# Shaping a nanobody against an Alr4036 family protein

The target was a pyridoxamine 5'-phosphate oxidase Alr4036 family FMN-binding domain-containing protein from Ignavibacteriota, possibly represented here by a single domain.

Target sequence: MTLNVKKELEQNTLTLEKVLTSIWELISDGAVNSNKPFHTPVIGTVSNDSAKIRTVVLRKFDLEKLLLIFHADIRSNKIQELIENSNLSWLFYDPTERIQVRILSTAIILTEGELFETQWNSNQLMSRRCYTITEKPGTITKFPSSGIPNQFVERLITESESELGKNNFAVAASRIKSINWLFLKSNGNISAEFNFTENGIIQN

The site combined helical residues, including Q80, I83 and E84, with strand residues L67, T106, I108, I109, A173 and R175. Loops supplied N48, I74, T111 and E112.

The binder was a 116-residue nanobody, numbered sequentially rather than by an antibody scheme.

Starting sequence: QVQLVESGGGLVQPGGRLRLSCAASGFTFKIAKMQWYRQSPGTERELVAAIIVINGKTDYGDSVKGRFTISRDNAKTTVYLEMNSLKPEDTATYYCSAKANWSEYWGRGTQVTVSS

Computed backbone of the complex, before any changes:
Amino acid sequence: MTLNVKKELEQNTLTLEKVLTSIWELISDGAVNSNKPFHTPVIGTVSNDSAKIRTVVLRKFDLEKLLLIFHADIRSNKIQELIENSNLSWLFYDPTERIQVRILSTAIILTEGELFETQWNSNQLMSRRCYTITEKPGTITKFPSSGIPNQFVERLITESESELGKNNFAVAASRIKSINWLFLKSNGNISAEFNFTENGIIQN
Amino acid sequence: QVQLVESGGGLVQPGGRLRLSCAASGFTFKIAKMQWYRQSPGTERELVAAIIVINGKTDYGDSVKGRFTISRDNAKTTVYLEMNSLKPEDTATYYCSAKANWSEYWGRGTQVTVSS
């Protein structure tokens, strides 16, 4: 990250172009660095006029296509909700930098094709284990458990065993429609809005 | 390339029944939302029925609830609309649509005419 918002404000040199570049850098860094707060954003889905939220791992950001990607079990409520209503909101927050980024997007679900295969193959064998669970995510159980089949709890799984779970793997690819950026400061927040249309980016 | 091909329209008397079909190709059917819309001359298109292919969840327009049924055949990648107790106000061009790949796709439509 190269933008220092506090310094730019002191020097009266902050521009919307610098803000947008910083947003792309923060998201890109969050997608690859697990110790960054933009790695684990909150997403919001719509279900029967209700907003549903939870944390996901940002797995990839494609700047040229404006895609935000996460992985999930196709059986999960969030994937079923996105198939019914493709509207997807993202909330990123960095408490150290005091930056909030809210994104409106539309999502598609991938279960085959080049992007799906690339994303499946990028997972480590341990990460793939959760897709081998015989019960769907969110199943109410009498006892807390991982849900991992017993034959896999005590040992590492092989690549051939991990392929059993591939049928439950889904890639959510969301295309950015708009971004609201907010820098938190005690004497008044600074904000910017970016809208992405077929005819270009509309900045405010 | 996405294709949606409707069939099964025609002329029917009030109280009659028809079954529409929409054969789909060019996208992943199991994760699609499939829909039937209809439009009469001088009116806006209205949603008739929708189905979420993966779980079979359905939704219907108020004017057709209880009379029309949407269903799918995963092996044939086809969606059906069973229309019962047809009324003259059901006369319209019926369109199949699919939401896929960030786009909404439309068939060319099939005419349903309810008249004595």

Each round altered the current lead, the best design up to that point. All structures and outcomes were computed, and none was tested experimentally.

## The three binding loops

Round 1 introduced I31F in CDR1, and the variant came out behind in the prediction. I31 had rested against target I83 and I109, whereas the mutant could not be placed reliably. The aromatic ring was probably too bulky for this hydrophobic spot.

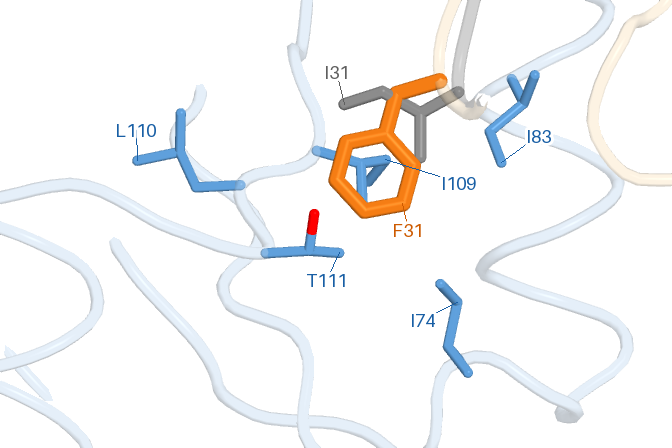
I31F laid onto the earlier design's pose near target I83 and I109, with the old side chain gray, the new one orange and target residues blue. Each close-up shows one of several predicted models, with close polar atoms joined by dashes; the text counts only contacts that most of the models share.

In round 2, K57Y in CDR2 scored far below the current lead. The lysine had hydrogen-bonded to target N48 and formed a salt bridge with E84. No dependable pose emerged with tyrosine, which lacks the positive charge needed for that bridge.

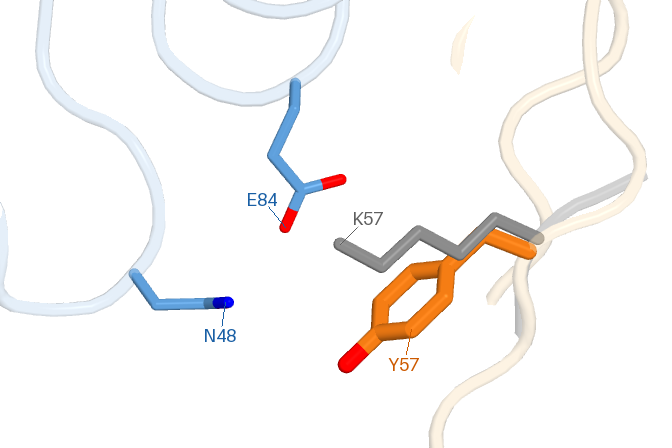
K57Y beside target N48 and E84.

N101P, the CDR3 mutation of round 3, underperformed in silico. N101 had only grazed target I108, so lost contact hardly explained the result or the mutant's uncertain placement. Proline restricts the backbone and may have disturbed the neighboring binder residue, W102.

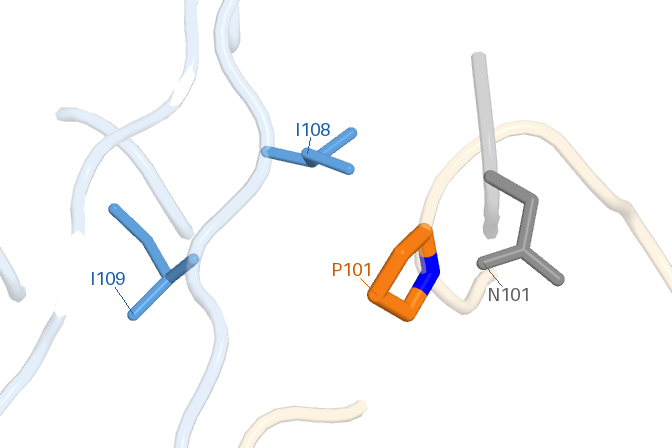
N101P near target I108 and I109.

Round 4 tried I31V, which came out ahead in the prediction and became the current lead. Valine kept the contacts with target I83 and I109, although binder K30 stopped packing against T111. Together with the phenylalanine result, this suggested a tight space suited to a small hydrophobic group.

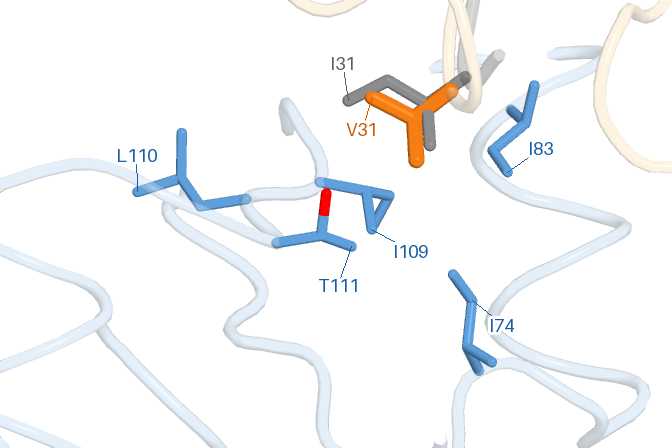
I31V beside target I83 and I109.

## CDR1 and CDR2 at the acidic residues and helix

Round 5 paired T28R in CDR1 with K57H, a combination expected to be a much weaker binder. T28 had hydrogen-bonded to target E112, and K57 had paired with E84; the variant had no trustworthy pose. Arginine might have been too long, and histidine is short and mostly neutral, but their effects could not be separated.

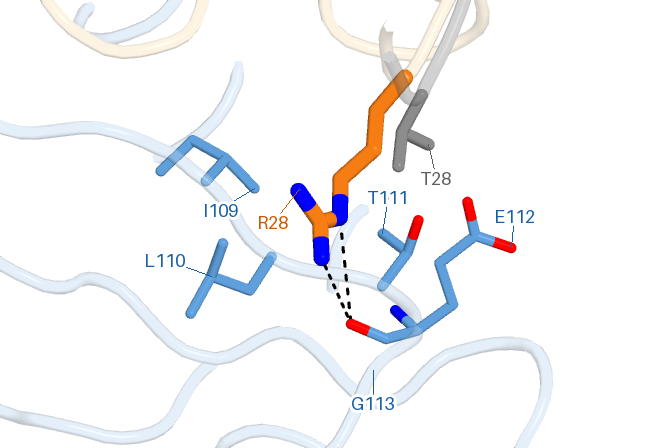
T28R near target T111 and E112.

V31F and K57I, combined in round 6, scored far below the current lead. The modelled placement was again unreliable. Phenylalanine may have crowded target I83 and I109, where valine had fitted, while isoleucine could not replace the salt bridge to E84. Either change could have contributed.

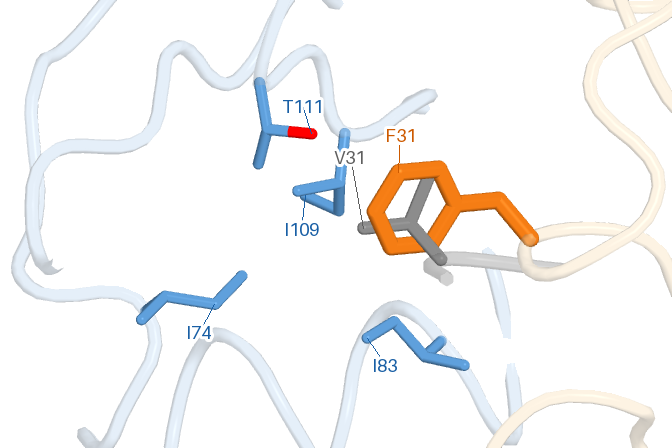
V31F near target I83 and I109.

In round 7, I54L in CDR2 outperformed the current lead in silico and replaced it. Isoleucine had merely brushed target I74, Q80 and I83, whereas leucine packed against them. The two side chains are the same size, but leucine branches farther from the backbone, which apparently suited this surface.

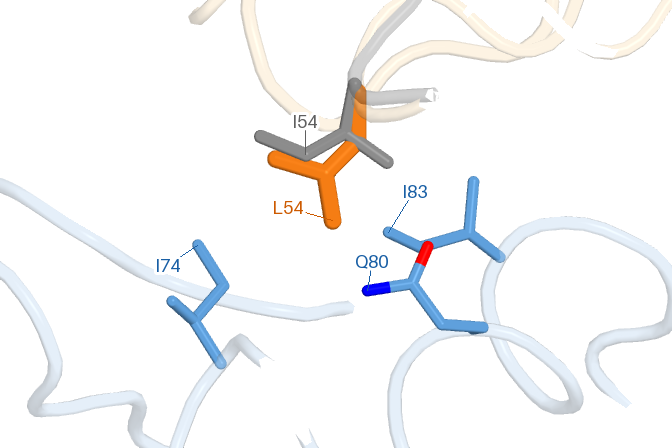
I54L beside target I74, Q80 and I83.

Round 8 combined K30S and V31I in CDR1, and the pair was expected to hurt binding greatly. K30 had lightly touched target I74, T111 and N167, while serine made no lasting contact. I31 still met I83 and I109. Isoleucine had already trailed valine here, and losing the lysine may have added to the cost, though K30S was never tried alone.

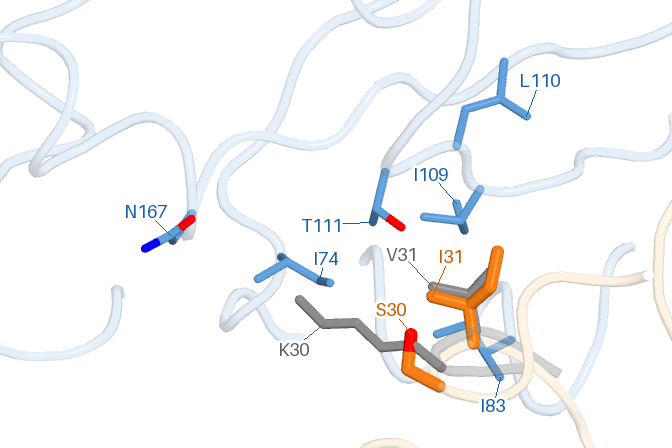
V31I and K30S near target I74, I83, I109, T111 and N167.

Round 9 brought K33L in CDR1 and I52V in CDR2, which together scored above the current lead and were carried forward. K33 had skimmed target I83 and E84; leucine packed against E84, presumably along its nonpolar stem. V52 retained isoleucine's contacts with I83 and E84. A closer fit to the helix was plausible, but neither mutation could be credited individually.

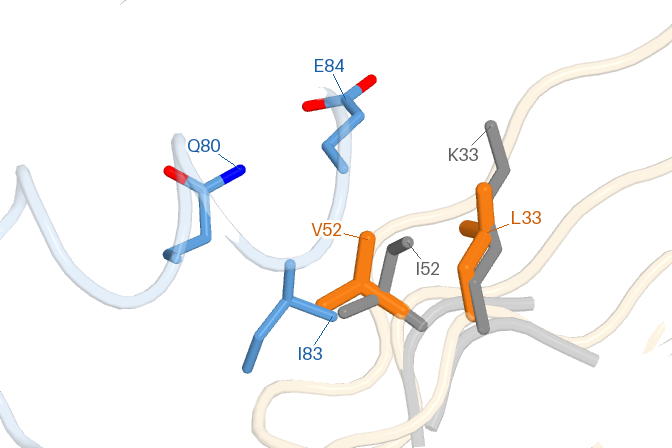
I52V and K33L beside target Q80, I83 and E84.

N55G in CDR2 came out behind in the prediction for round 10. Asparagine's slight contact with target Q80 disappeared. Binder V52 and V53 now packed against Q80, and K30 against T111, but L54 lost its packing with I74 and I83. Glycine's flexibility may have let the loop shift into a less favorable position.

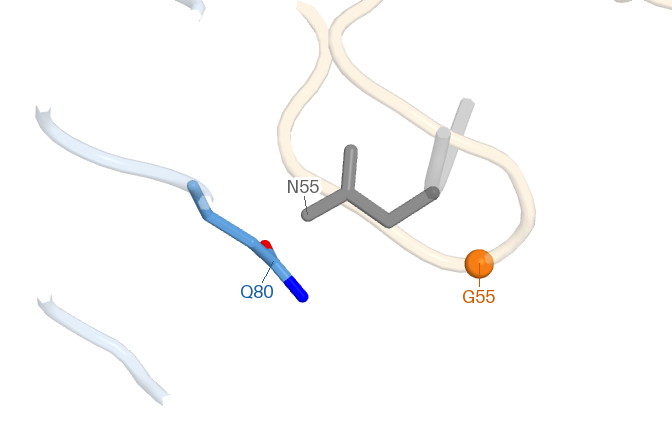
N55G near target Q80.

Round 11 tested L33Y, which scored about level with the current lead, so leucine stayed. Tyrosine preserved the packing against target E84 and also reached I83. The position evidently had room for a ring, but the added contact brought no predicted advantage.

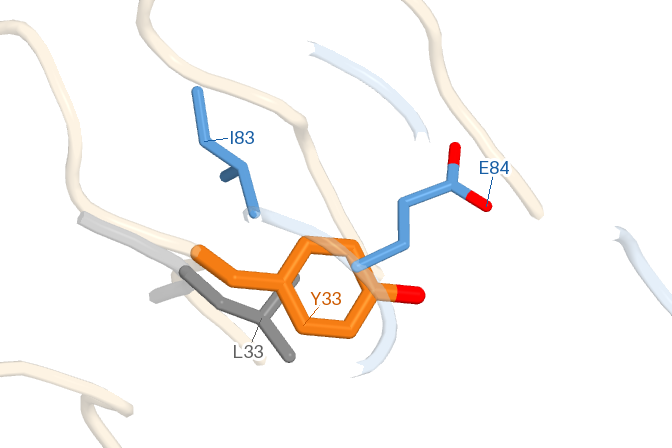
L33Y beside target I83 and E84.

With T28F in round 12, the nanobody was expected to be a far weaker binder. Phenylalanine lay against target L110 and E112, but lacked the hydroxyl that let threonine hydrogen-bond to E112. Nonpolar packing seemed a poor substitute for a polar partner beside this carboxylate.

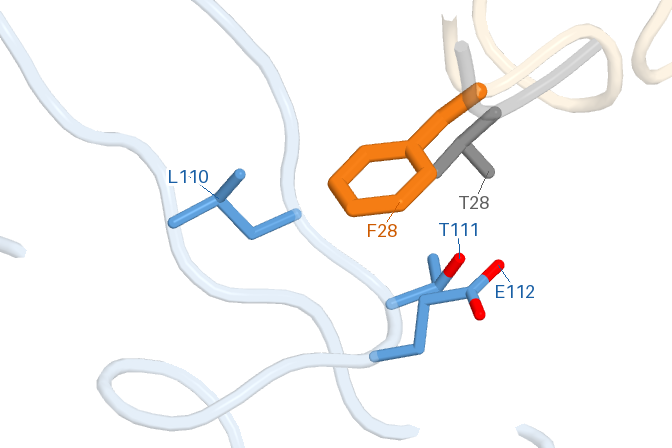
T28F near target L110, T111 and E112.

A32I in CDR1, tried in round 13, underperformed by a wide margin in silico. Alanine had made only glancing contact with target I83, and the mutant yielded no convincing pose. The larger, branched side chain may have crowded the interface or distorted the loop.

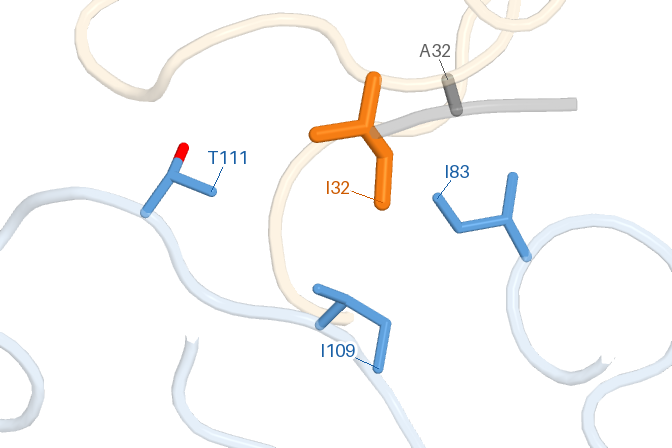
A32I near target I83, I109 and T111.

Round 14 placed valine at the same position, and A32V scored below the current lead. Like alanine, it only grazed target I83. Binder K30 gained packing against T111, while V52 lost its packing against I83. The penalty was smaller than with isoleucine, consistent with a cost that grew with bulk.

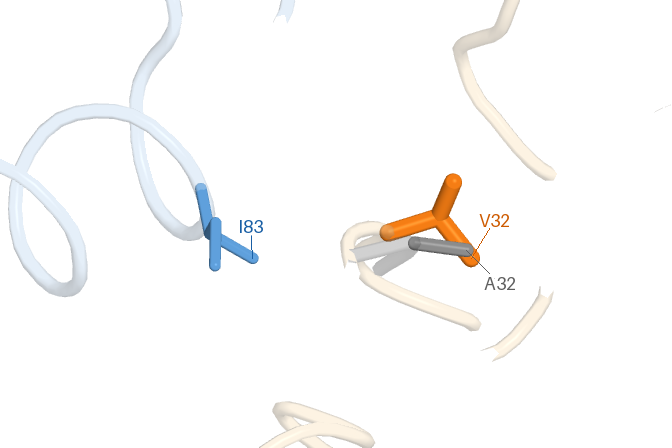
A32V beside target I83.

## CDR3 against the strands

In round 15, W102I came out far behind in the prediction. Tryptophan had covered target L67, T106, I108, A173 and R175 and hydrogen-bonded to the backbone of T106 and A173. Isoleucine kept only the packing against T106 and I108, apparently too small to span the surface and lacking a side-chain donor.

Elsewhere, binder K30 gained contact with target I74, and N101 with I108. However, L33 no longer packed against E84, nor V52 against I83, suggesting that the change had also shifted the other loops.

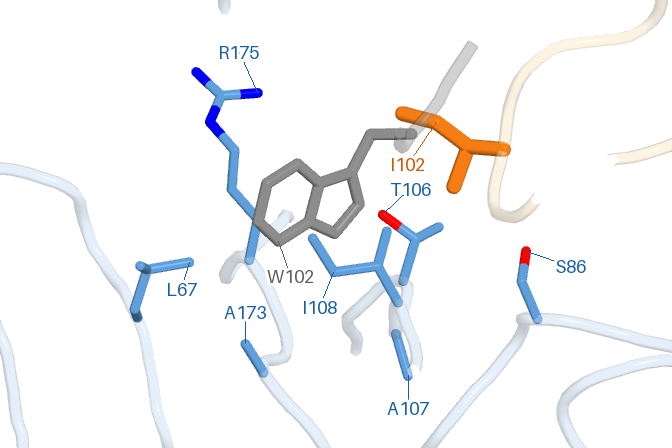
W102I near target L67, T106, I108, A173 and R175.

## The resulting interface

The best design overall was the one from round 9, carrying I31V, K33L, I52V and I54L. It scored far above the starting nanobody, and its interface was predicted with confidence.

Final sequence: QVQLVESGGGLVQPGGRLRLSCAASGFTFKVALMQWYRQSPGTERELVAAIVVLNGKTDYGDSVKGRFTISRDNAKTTVYLEMNSLKPEDTATYYCSAKANWSEYWGRGTQVTVSS

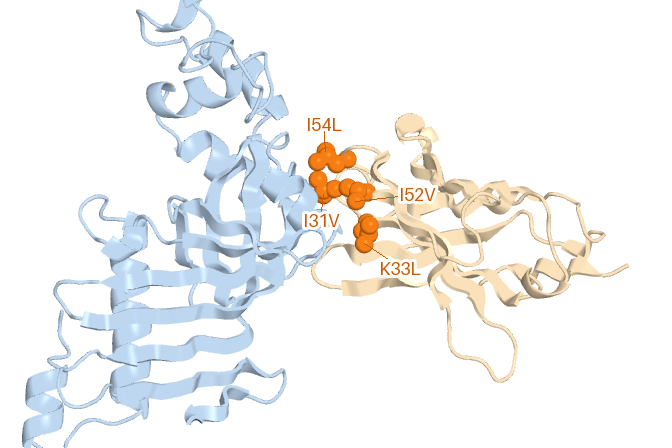
The final complex, with the target pale blue, the binder pale orange and side chains that differ from the start shown as orange spheres.

## What the predictions favor at this site

The predictions favored a broad aromatic side chain with a hydrogen-bond donor, W102, over the target's strands. They also favored polar partners for the acidic residues: binder T28 for target E112, and positively charged K57 for E84. Every variant that replaced one of these binder residues scored far lower.

Around target I83, shape appeared to matter more than bulk. Binder position 31 favored valine against I83 and I109, and position 54 favored leucine against I74 and I83. L33 and V52 suited the helix as a pair, with tyrosine tolerated at 33.

The changes to avoid, on these predictions, were enlarging binder V31 or A32, putting glycine at 55 or proline at 101, and trading a hydrogen bond or salt bridge for nonpolar contact. Keeping K30 also looked prudent, although its contribution was never isolated.